Researcher: How does a binder grip a surface where aromatic rings and exposed backbone lie among charges of both signs? That is the problem at this site on a DUF2116 family Zn-ribbon domain-containing protein from Bacteroidota.

The target sequence is: MEKVCKECGDKFAGRSDAKFCSDQCRSSFNNKENGYQSSYVRKINAVLRRNRKILSDLNTAEGTEVTASELGRKGFDFEFFTTTYTTPKGEMYQYCYDQGYIEKEPDVFVLVSMEDYD

The starting minibinder, 71 residues long, is: SEEDEIYIAMYRYTRLFQRNAHRMSLEELRELYRRLAELYREARELGMSERYLGNIERLMERVRAEIRLRQ

The two are predicted to dock like this:
């Protein structure tokens, strides 16, 4: 069956499900596609994992309080979180996966965990 | 300390943008961008880490993107 390679555009003979004329073209195409998405996704994931680890490492006891300076010094990025929860009273929690925080006073945060949420 | 002031300012600019970007005027967004650029320069002069400088740069790019959407 005559087909057109998705990477180079050359005609080639292949099975009905073949998309590329060679392993080289398959690898080149996949690297371009995966490279764009993988790089951006990896960057955001790294930030979120770092944020979670910072919160987890600092949260050594129930009711732990930290300052914006302490979080900043650890490299915490306040822009990135996975979810928020707002209580009926308007108190807003931010979570990086299962580790979170709530601002109780200007620049002062109480650390929380979803396991405590139970 | 001078670094602590940077960390606090960065937190406050981040929160300001997160909560208010949709309501900020073009002039307010441009002022925020200018303040972030100053913060970046100060952080660089203090020798703060490249990772932290990257945090500032990312917010600056988000603010710049919002400005472009308004034009």
């Amino acid at each position: 069956m005559e087909k057109v390679c998705k990477e180079c555009g050359d005609k080639f003979a292949g099975r009905s499900d073949a998309k590329f004329c060679s392993d080289q073209c398959r690898s080149s195409f996949n690297n371009k596609e995966n490279g764009y998405q993988s790089s951006y996704v990896r960057k955001i994931n790294a930030v979120l994992r770092r944020n979670r680890k910072i919160l987890s490492d600092l949260n050594t006891a129930e009711g732990t309080e930290v300052t914006a300076s302490e979080l900043g010094r650890k490299g915490f990025d306040f822009e990135f979180f996975t979810t928020t929860y707002t209580t009926p009273k308007g108190e807003m929690y931010q979570y990086c996966y299962d580790q979170g925080y709530i601002e109780k006073e200007p620049d002062v945060f109480v650390l929380v965990s979803m396991e405590d949420y139970d | 300390s001078e670094e602590d002031e940077i960390y606090i300012a960065m937190y406050r600019y981040t929160r300001l943008f997160q909560r208010n970007a949709h309501r900020m005027s073009l002039e307010e967004l441009r002022e925020l961008y200018r303040r972030l650029a100053e913060l970046y320069r100060e952080a660089r002069e203090l020798g703060m880490s490249e990772r932290y400088l990257g945090n500032i740069e990312r917010l600056m790019e988000r603010v710049r993107a919002e400005i472009r959407l308004r034009q």

Modeller: All the complexes here are modelled, so structures and binding outcomes alike are predictions rather than measurements. The binder's first helix lays Tyr7 against target Gly72 and Tyr11 against target Phe78 and Phe109. Its third helix sets Arg58 and Arg62 opposite target Asp77 and Glu79. Each step mutates the best binder so far, the incumbent, and is judged against it.

Researcher: What do I8V and H22P do?

Modeller: Binder Ile8 grazes target Ser69 and Asp107, while His22, in a binder loop, has no lasting contact. The modelled interaction is essentially unchanged, so the starting design stays. Valine grazes the same pair, suggesting that the missing methyl group contributes little.

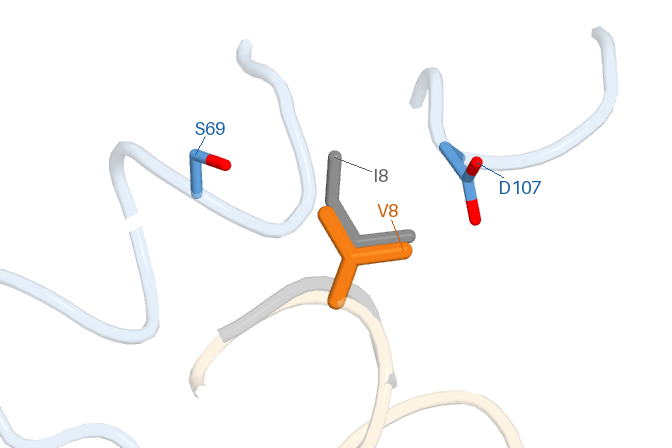
I8V is shown with target Ser69 and Asp107, with the old side chain gray, the new one orange and target residues blue. Dashes in these pictures mark polar contacts in a single prediction; the description keeps to bonds found in a majority of the models.

Researcher: And R19Q with R51V?

Modeller: Binder Arg19 has no regular partner, while Arg51, on the third helix, lies against target Arg50. The modelled interaction gets much stronger, and both mutations are kept. Val51 nestles against target Arg50 and Gly75. Relief of repulsion between positive charges is the likely reason, though R51V is not tested alone.

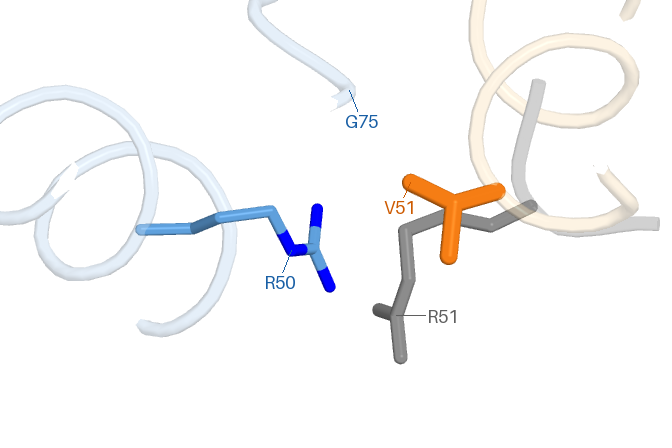
R51V is shown with target Arg50 and Gly75.

Researcher: What about V51Q and R58M?

Modeller: Val51 has those two contacts. Binder Arg58 forms a salt bridge with target Asp77, rests on Phe80 and lies near the like charge of Arg50. The pair is computed to be unfavorable and is dropped. Gln51 hydrogen-bonds to the target's Gly75 backbone, and Met58 meets target Lys43 and Phe80. These may not repay the loss of the salt bridge and valine's fit.

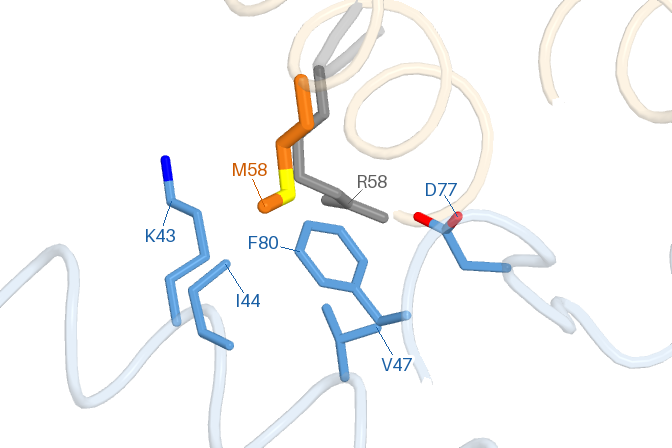
R58M is shown with target Lys43, Asp77 and Phe80.

Researcher: How do Y7H and Q18N fare?

Modeller: Binder Tyr7 covers target Ser69, Gly72 and Arg73, and binder Gln18 hydrogen-bonds to the target's Glu79 backbone. By the model, this variant is far less likely to bind. His7 keeps the same neighbours, but Asn18 loses the bond, and binder Tyr52 leaves target Gly72. Glycine exposes a flat patch of helix, which a smaller ring may cover less well.

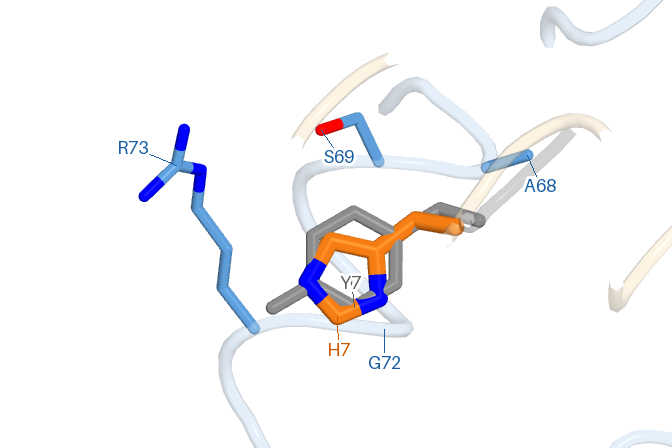
Y7H is shown with target Ser69, Gly72 and Arg73.

Researcher: Suppose Q18N comes with E27R instead?

Modeller: Gln18 has its backbone bond, and Glu27, on the binder's second helix, has no stable target contact. The modelled interaction gets weaker, so the incumbent stays. Arg27 finds no partner either, and Asn18 only brushes target Phe78, Glu79 and Phe81. Asparagine's shorter reach is the likelier cause.

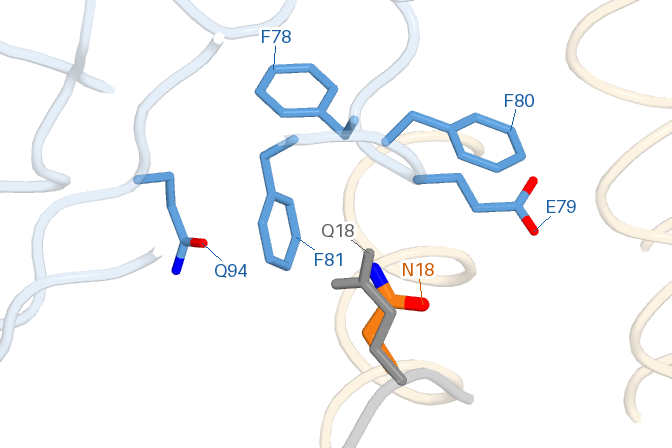
Q18N is shown with target Phe78, Glu79 and Phe81.

Researcher: What happens with R15N and R58V?

Modeller: Binder Arg15 skims target Gln94, while Arg58 engages target Asp77 and Phe80. The step is computed to be strongly unfavorable. The variant cannot be placed reliably, so no new contacts explain it. Both replacements favor helices less than arginine does, which might contribute.

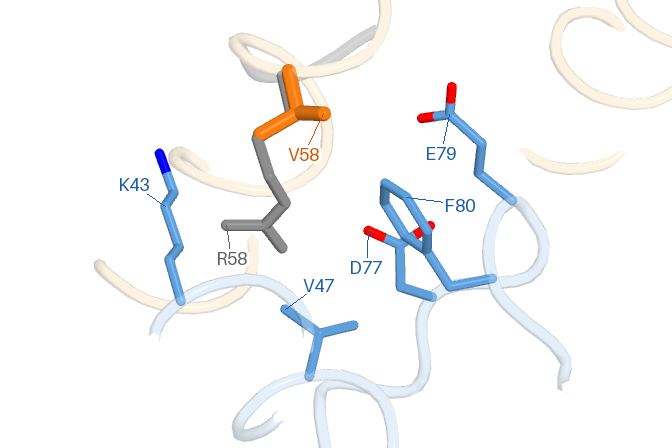
R58V is shown with target Asp77, Glu79 and Phe80.

Researcher: And D4F, I8L and V51I together?

Modeller: Binder Asp4 hydrogen-bonds to target Ser69 and pairs with its Arg73. Ile8 grazes target Asp107, and Val51 meets target Arg50 and Gly75. Binding becomes less likely, by the model. Leu8 now leans on target Asp107, but Phe4 loses both polar links and Ile51 loses target Gly75. Those losses plausibly outweigh the added packing.

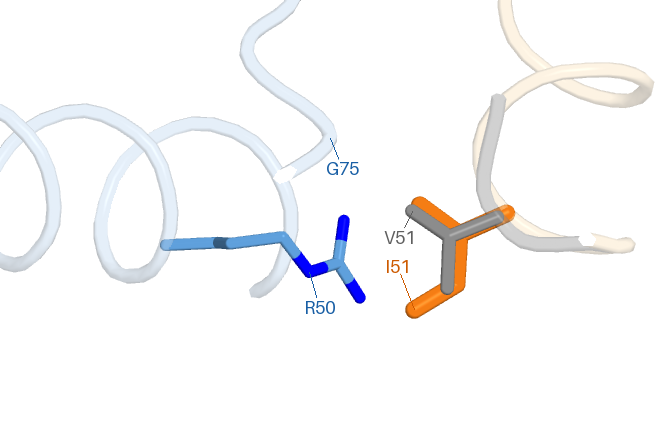
V51I is shown with target Arg50 and Gly75.

Researcher: What of Y11R, T14R and N55Y?

Modeller: Binder Tyr11 sits against target Phe78 and Phe109 and hydrogen-bonds to Glu103. Binder Thr14 touches target Phe78 and Glu79, and binder Asn55 bonds to the backbone of target Gly75 and Phe76. The modelled interaction gets much weaker, and no dependable arrangement emerges. Two long cations beside an aromatic patch, plus a ring replacing a compact amide, probably disrupt the fit.

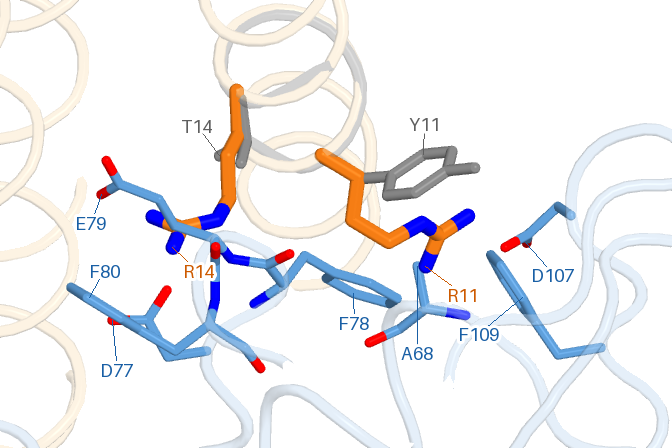
Y11R and T14R are laid onto the incumbent's pose, with target Phe78, Glu79 and Phe109.

Researcher: How about R15E, Y52D and R58L?

Modeller: In the binder, Arg15 skims target Gln94, Tyr52 rests on target Gly72, and Arg58 pairs with target Asp77. This combination is computed to be highly unfavorable. Leu58 reaches target Lys43, Ile44 and Phe80, but the salt bridge goes, Asp52 makes only glancing contact, and Glu15 lies near target Glu103. A shift toward negative charge probably suits this largely acidic surface poorly.

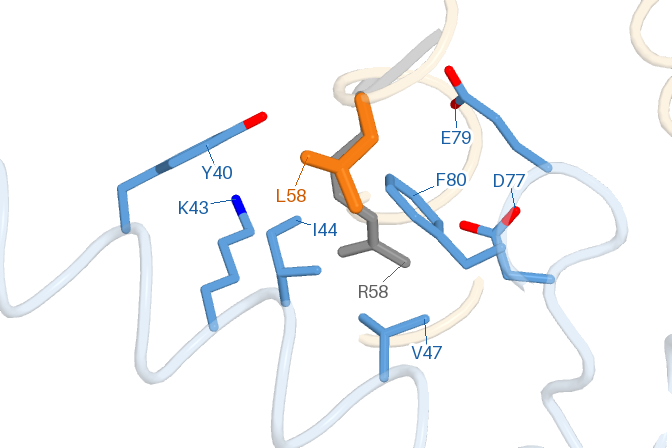
R58L is shown with target Lys43, Ile44, Asp77 and Phe80.

Researcher: What do D4L and Y7L give?

Modeller: Asp4 has polar links to target Ser69 and Arg73, and Tyr7 covers that same target helix. The variant is much less likely to bind, by the model. Leu7 keeps tyrosine's neighbours, while Leu4 hardly reaches its own. Binder Tyr11 and Thr14 also lose packing against target Glu103 and Glu79 respectively, suggesting that the first helix seats differently.

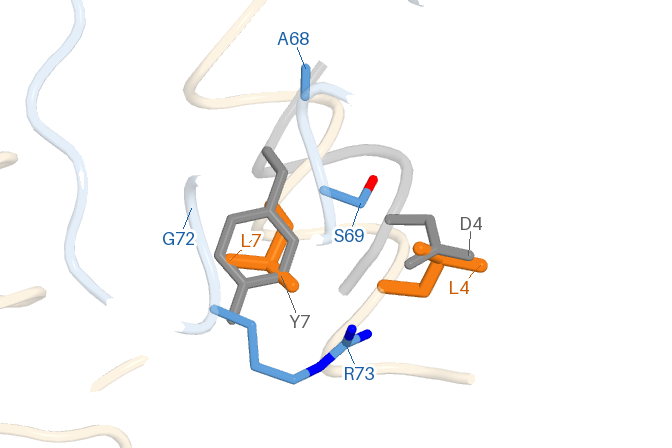
Y7L and D4L are shown with target Ser69, Gly72 and Arg73.

Researcher: And R15E and R58L with R62Q?

Modeller: Arg15 lies lightly on target Gln94, while Arg58 and Arg62 form salt bridges with target Asp77 and Glu79. The modelled interaction weakens. Leu58 touches target Lys43 and Phe80, Gln62 makes only faint contacts, and Glu15 again approaches target Glu103. Losing both bridges while adding repulsion is a plausible cause.

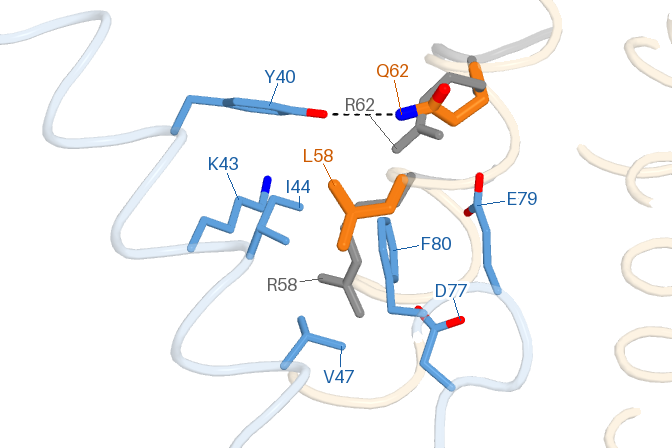
R58L and R62Q are shown with target Lys43, Asp77, Glu79 and Phe80.

Researcher: What follows from D4M, Y7H and Y11F?

Modeller: Asp4 and Tyr7 hold the target helix around Ser69, and Tyr11 joins the target's aromatic patch and Glu103. The computed effect is very unfavorable. With no trustworthy placement, contacts cannot say why, though altering three neighbouring anchors may unseat the binder helix.

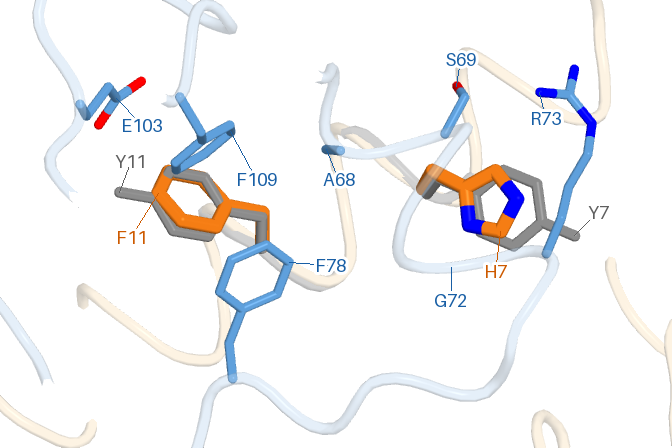
Y11F and Y7H are laid onto the incumbent's pose, with target Gly72, Phe78, Glu103 and Phe109.

Researcher: Where do Q18L and R58Y lead?

Modeller: Gln18 bonds to the target's Glu79 backbone, and Arg58 engages target Asp77 and Phe80. By the model, binding is about as likely as before, and the incumbent stays. Leu18 makes only light contact, while Tyr58 lies against target Ile44, Val47 and Phe80. Binder Arg12 gains a salt bridge to target Asp107, and the binder's Leu59 backbone bonds to target Glu79. These gains may offset the lost polar links.

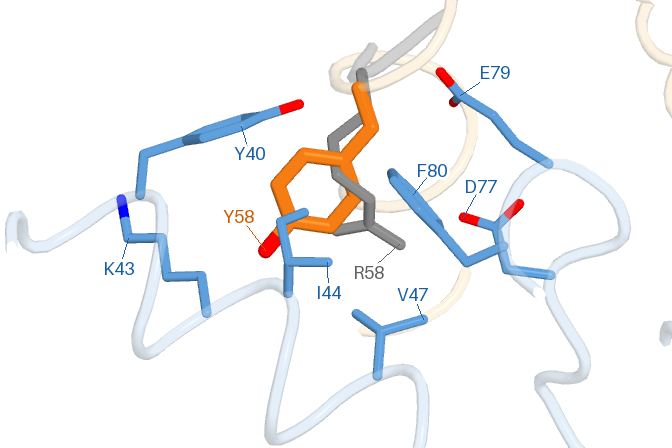
R58Y is shown with target Ile44, Val47, Asp77 and Phe80.

Researcher: What about Y7L with Y11F?

Modeller: Tyr7 lies over target Gly72, and Tyr11 offers its hydroxyl to target Glu103. The modelled interaction becomes far weaker. Leu7 keeps the same partners and Phe11 stays on the aromatic patch, but the hydroxyl bond disappears, as does binder Tyr52's packing on Gly72. Hydrophobic contact alone seems insufficient for this pair of positions.

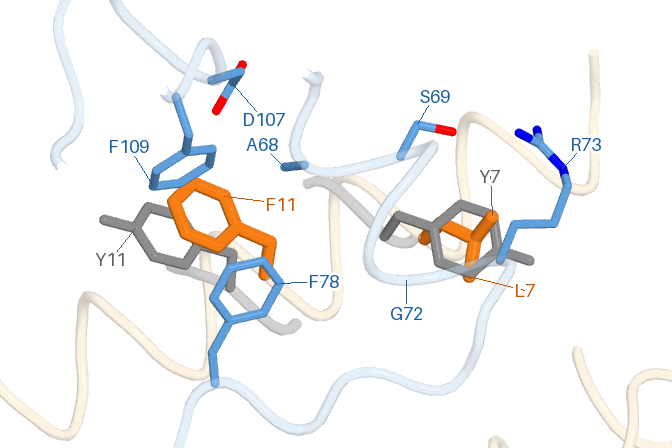
Y11F and Y7L are shown with target Gly72, Phe78 and Phe109.

Researcher: And Q18L with R44K?

Modeller: Gln18 has its bond to the target's Glu79 backbone, and Arg44, on the binder's second helix, has no persistent contact. The step is computed to be favorable, and both mutations enter the incumbent. Leu18 now packs against Glu79, and binder Arg12 pairs with target Asp107. Packing apparently can replace the hydrogen bond, though neither mutation is isolated.

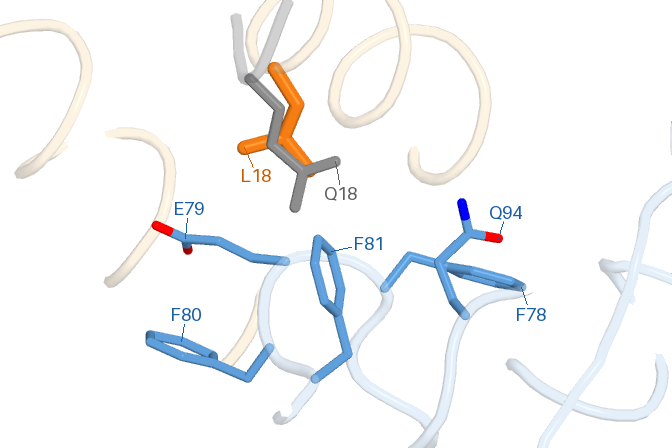
Q18L is shown with target Phe78, Glu79 and Phe81.

Researcher: How do Y11F and L59H compare?

Modeller: Tyr11 contacts target Ala68, Phe78 and Phe109 and bonds to Glu103, while binder Leu59 just reaches target Glu79. Binding is far less likely, by the model. Phe11 retains the packing without the hydrogen bond, and His59 gains a bond to Glu79. The missing hydroxyl is a reasonable suspect, but histidine could carry its own cost.

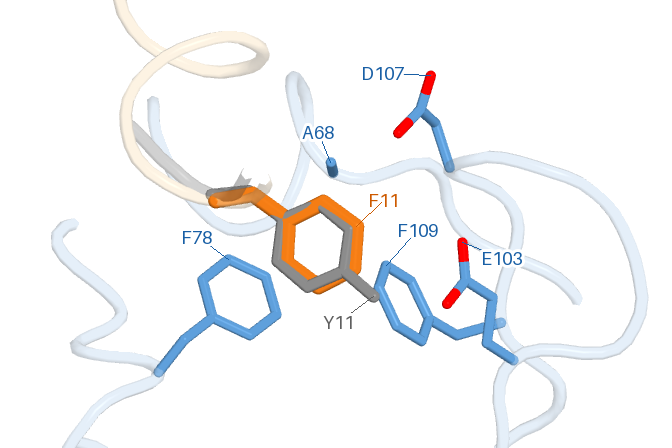
Y11F is shown with target Phe78, Glu103 and Phe109.

Researcher: What do R35K, E50D and Y52F do?

Modeller: Binder Arg35 and Glu50 have no sustained target contact, and Tyr52 rests on target Gly72. The modelled interaction gets stronger, and all three are carried forward. Lys35 and Asp50 still lack target partners, Phe52 only brushes Gly72, and binder Val51 regains packing on target Gly75. The third helix may settle differently, but the contacts do not clearly explain the gain.

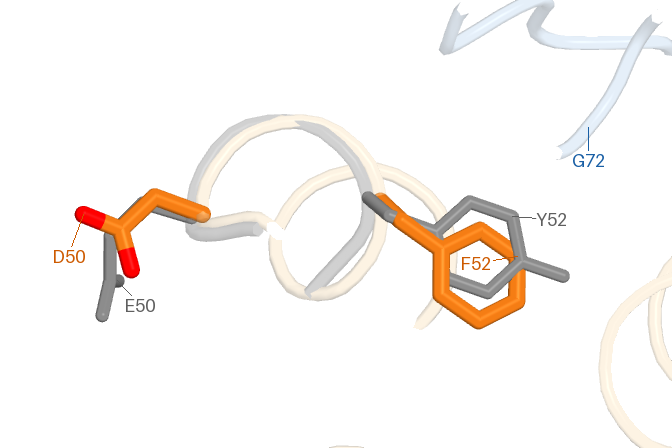
Y52F and E50D are shown with target Gly72.

Researcher: And Y7F, Y11N and L59Q?

Modeller: Tyr7 covers the target helix, Tyr11 spans the aromatic patch and target Glu103, and Leu59 grazes target Glu79. The set is computed to be strongly unfavorable and is dropped. Phe7 and Gln59 keep similar contacts, while Asn11 still touches the patch but bonds to target Asp107 instead of Glu103. Losing that ring and its usual bond probably matters most.

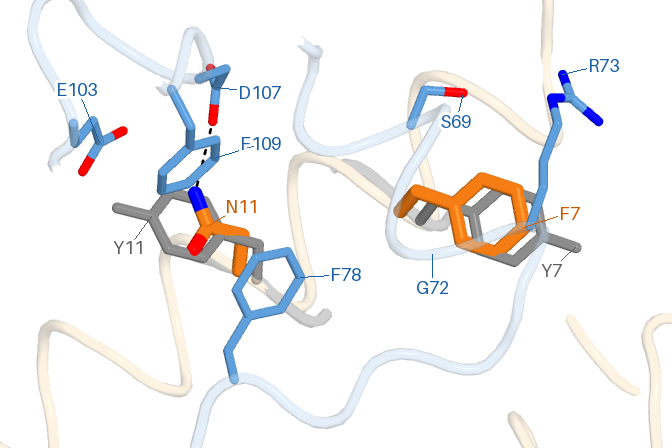
Y11N and Y7F are shown with target Gly72, Phe78, Glu103 and Asp107.

Researcher: Which design comes out best overall?

Modeller: The one carrying Q18L, R19Q, R35K, R44K, E50D, R51V and Y52F. Its interface is predicted with confidence, and its modelled interaction is much stronger than the starting design's.

Its sequence is: SEEDEIYIAMYRYTRLFLQNAHRMSLEELRELYRKLAELYREAKELGMSDVFLGNIERLMERVRAEIRLRQ

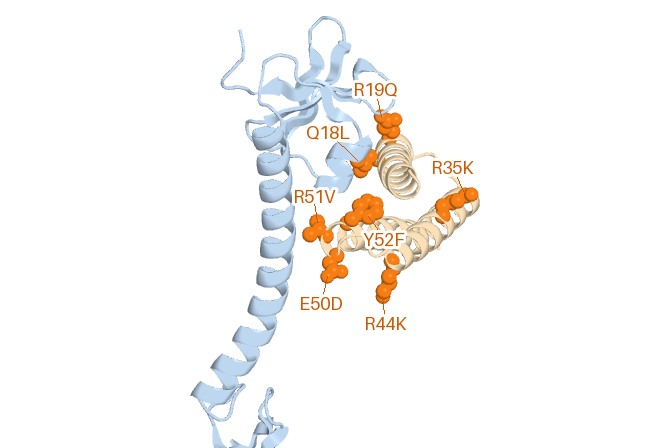
The whole final complex shows the target in pale blue and the binder in pale orange, with side chains that differ from the start as orange spheres.

Researcher: So what does this target want from a binder?

Modeller: On the binder's first helix, the predictions favor an acid at position 4 for target Ser69 and Arg73, tyrosine at 7 over target Gly72, and tyrosine at 11, with its ring on target Phe78 and Phe109 and its hydroxyl at Glu103. Binder Thr14 and Leu18 pack around target Glu79, while binder Arg12 and Arg15 meet target Asp107 and Glu103.

On the third helix, they favor a small nonpolar residue at 51 beside target Arg50, asparagine at 55 for the backbone of target Gly75 and Phe76, and arginines at 58 and 62 for target Asp77 and Glu79, although tyrosine at 58 appears tolerable.

Because the mutations come in groups, these preferences are inferences. The predictions argue against replacing Tyr7 or Tyr11, putting a hydrophobic residue at binder position 4, shortening position 18 to asparagine, or placing a like charge beside target Arg50 or Glu103.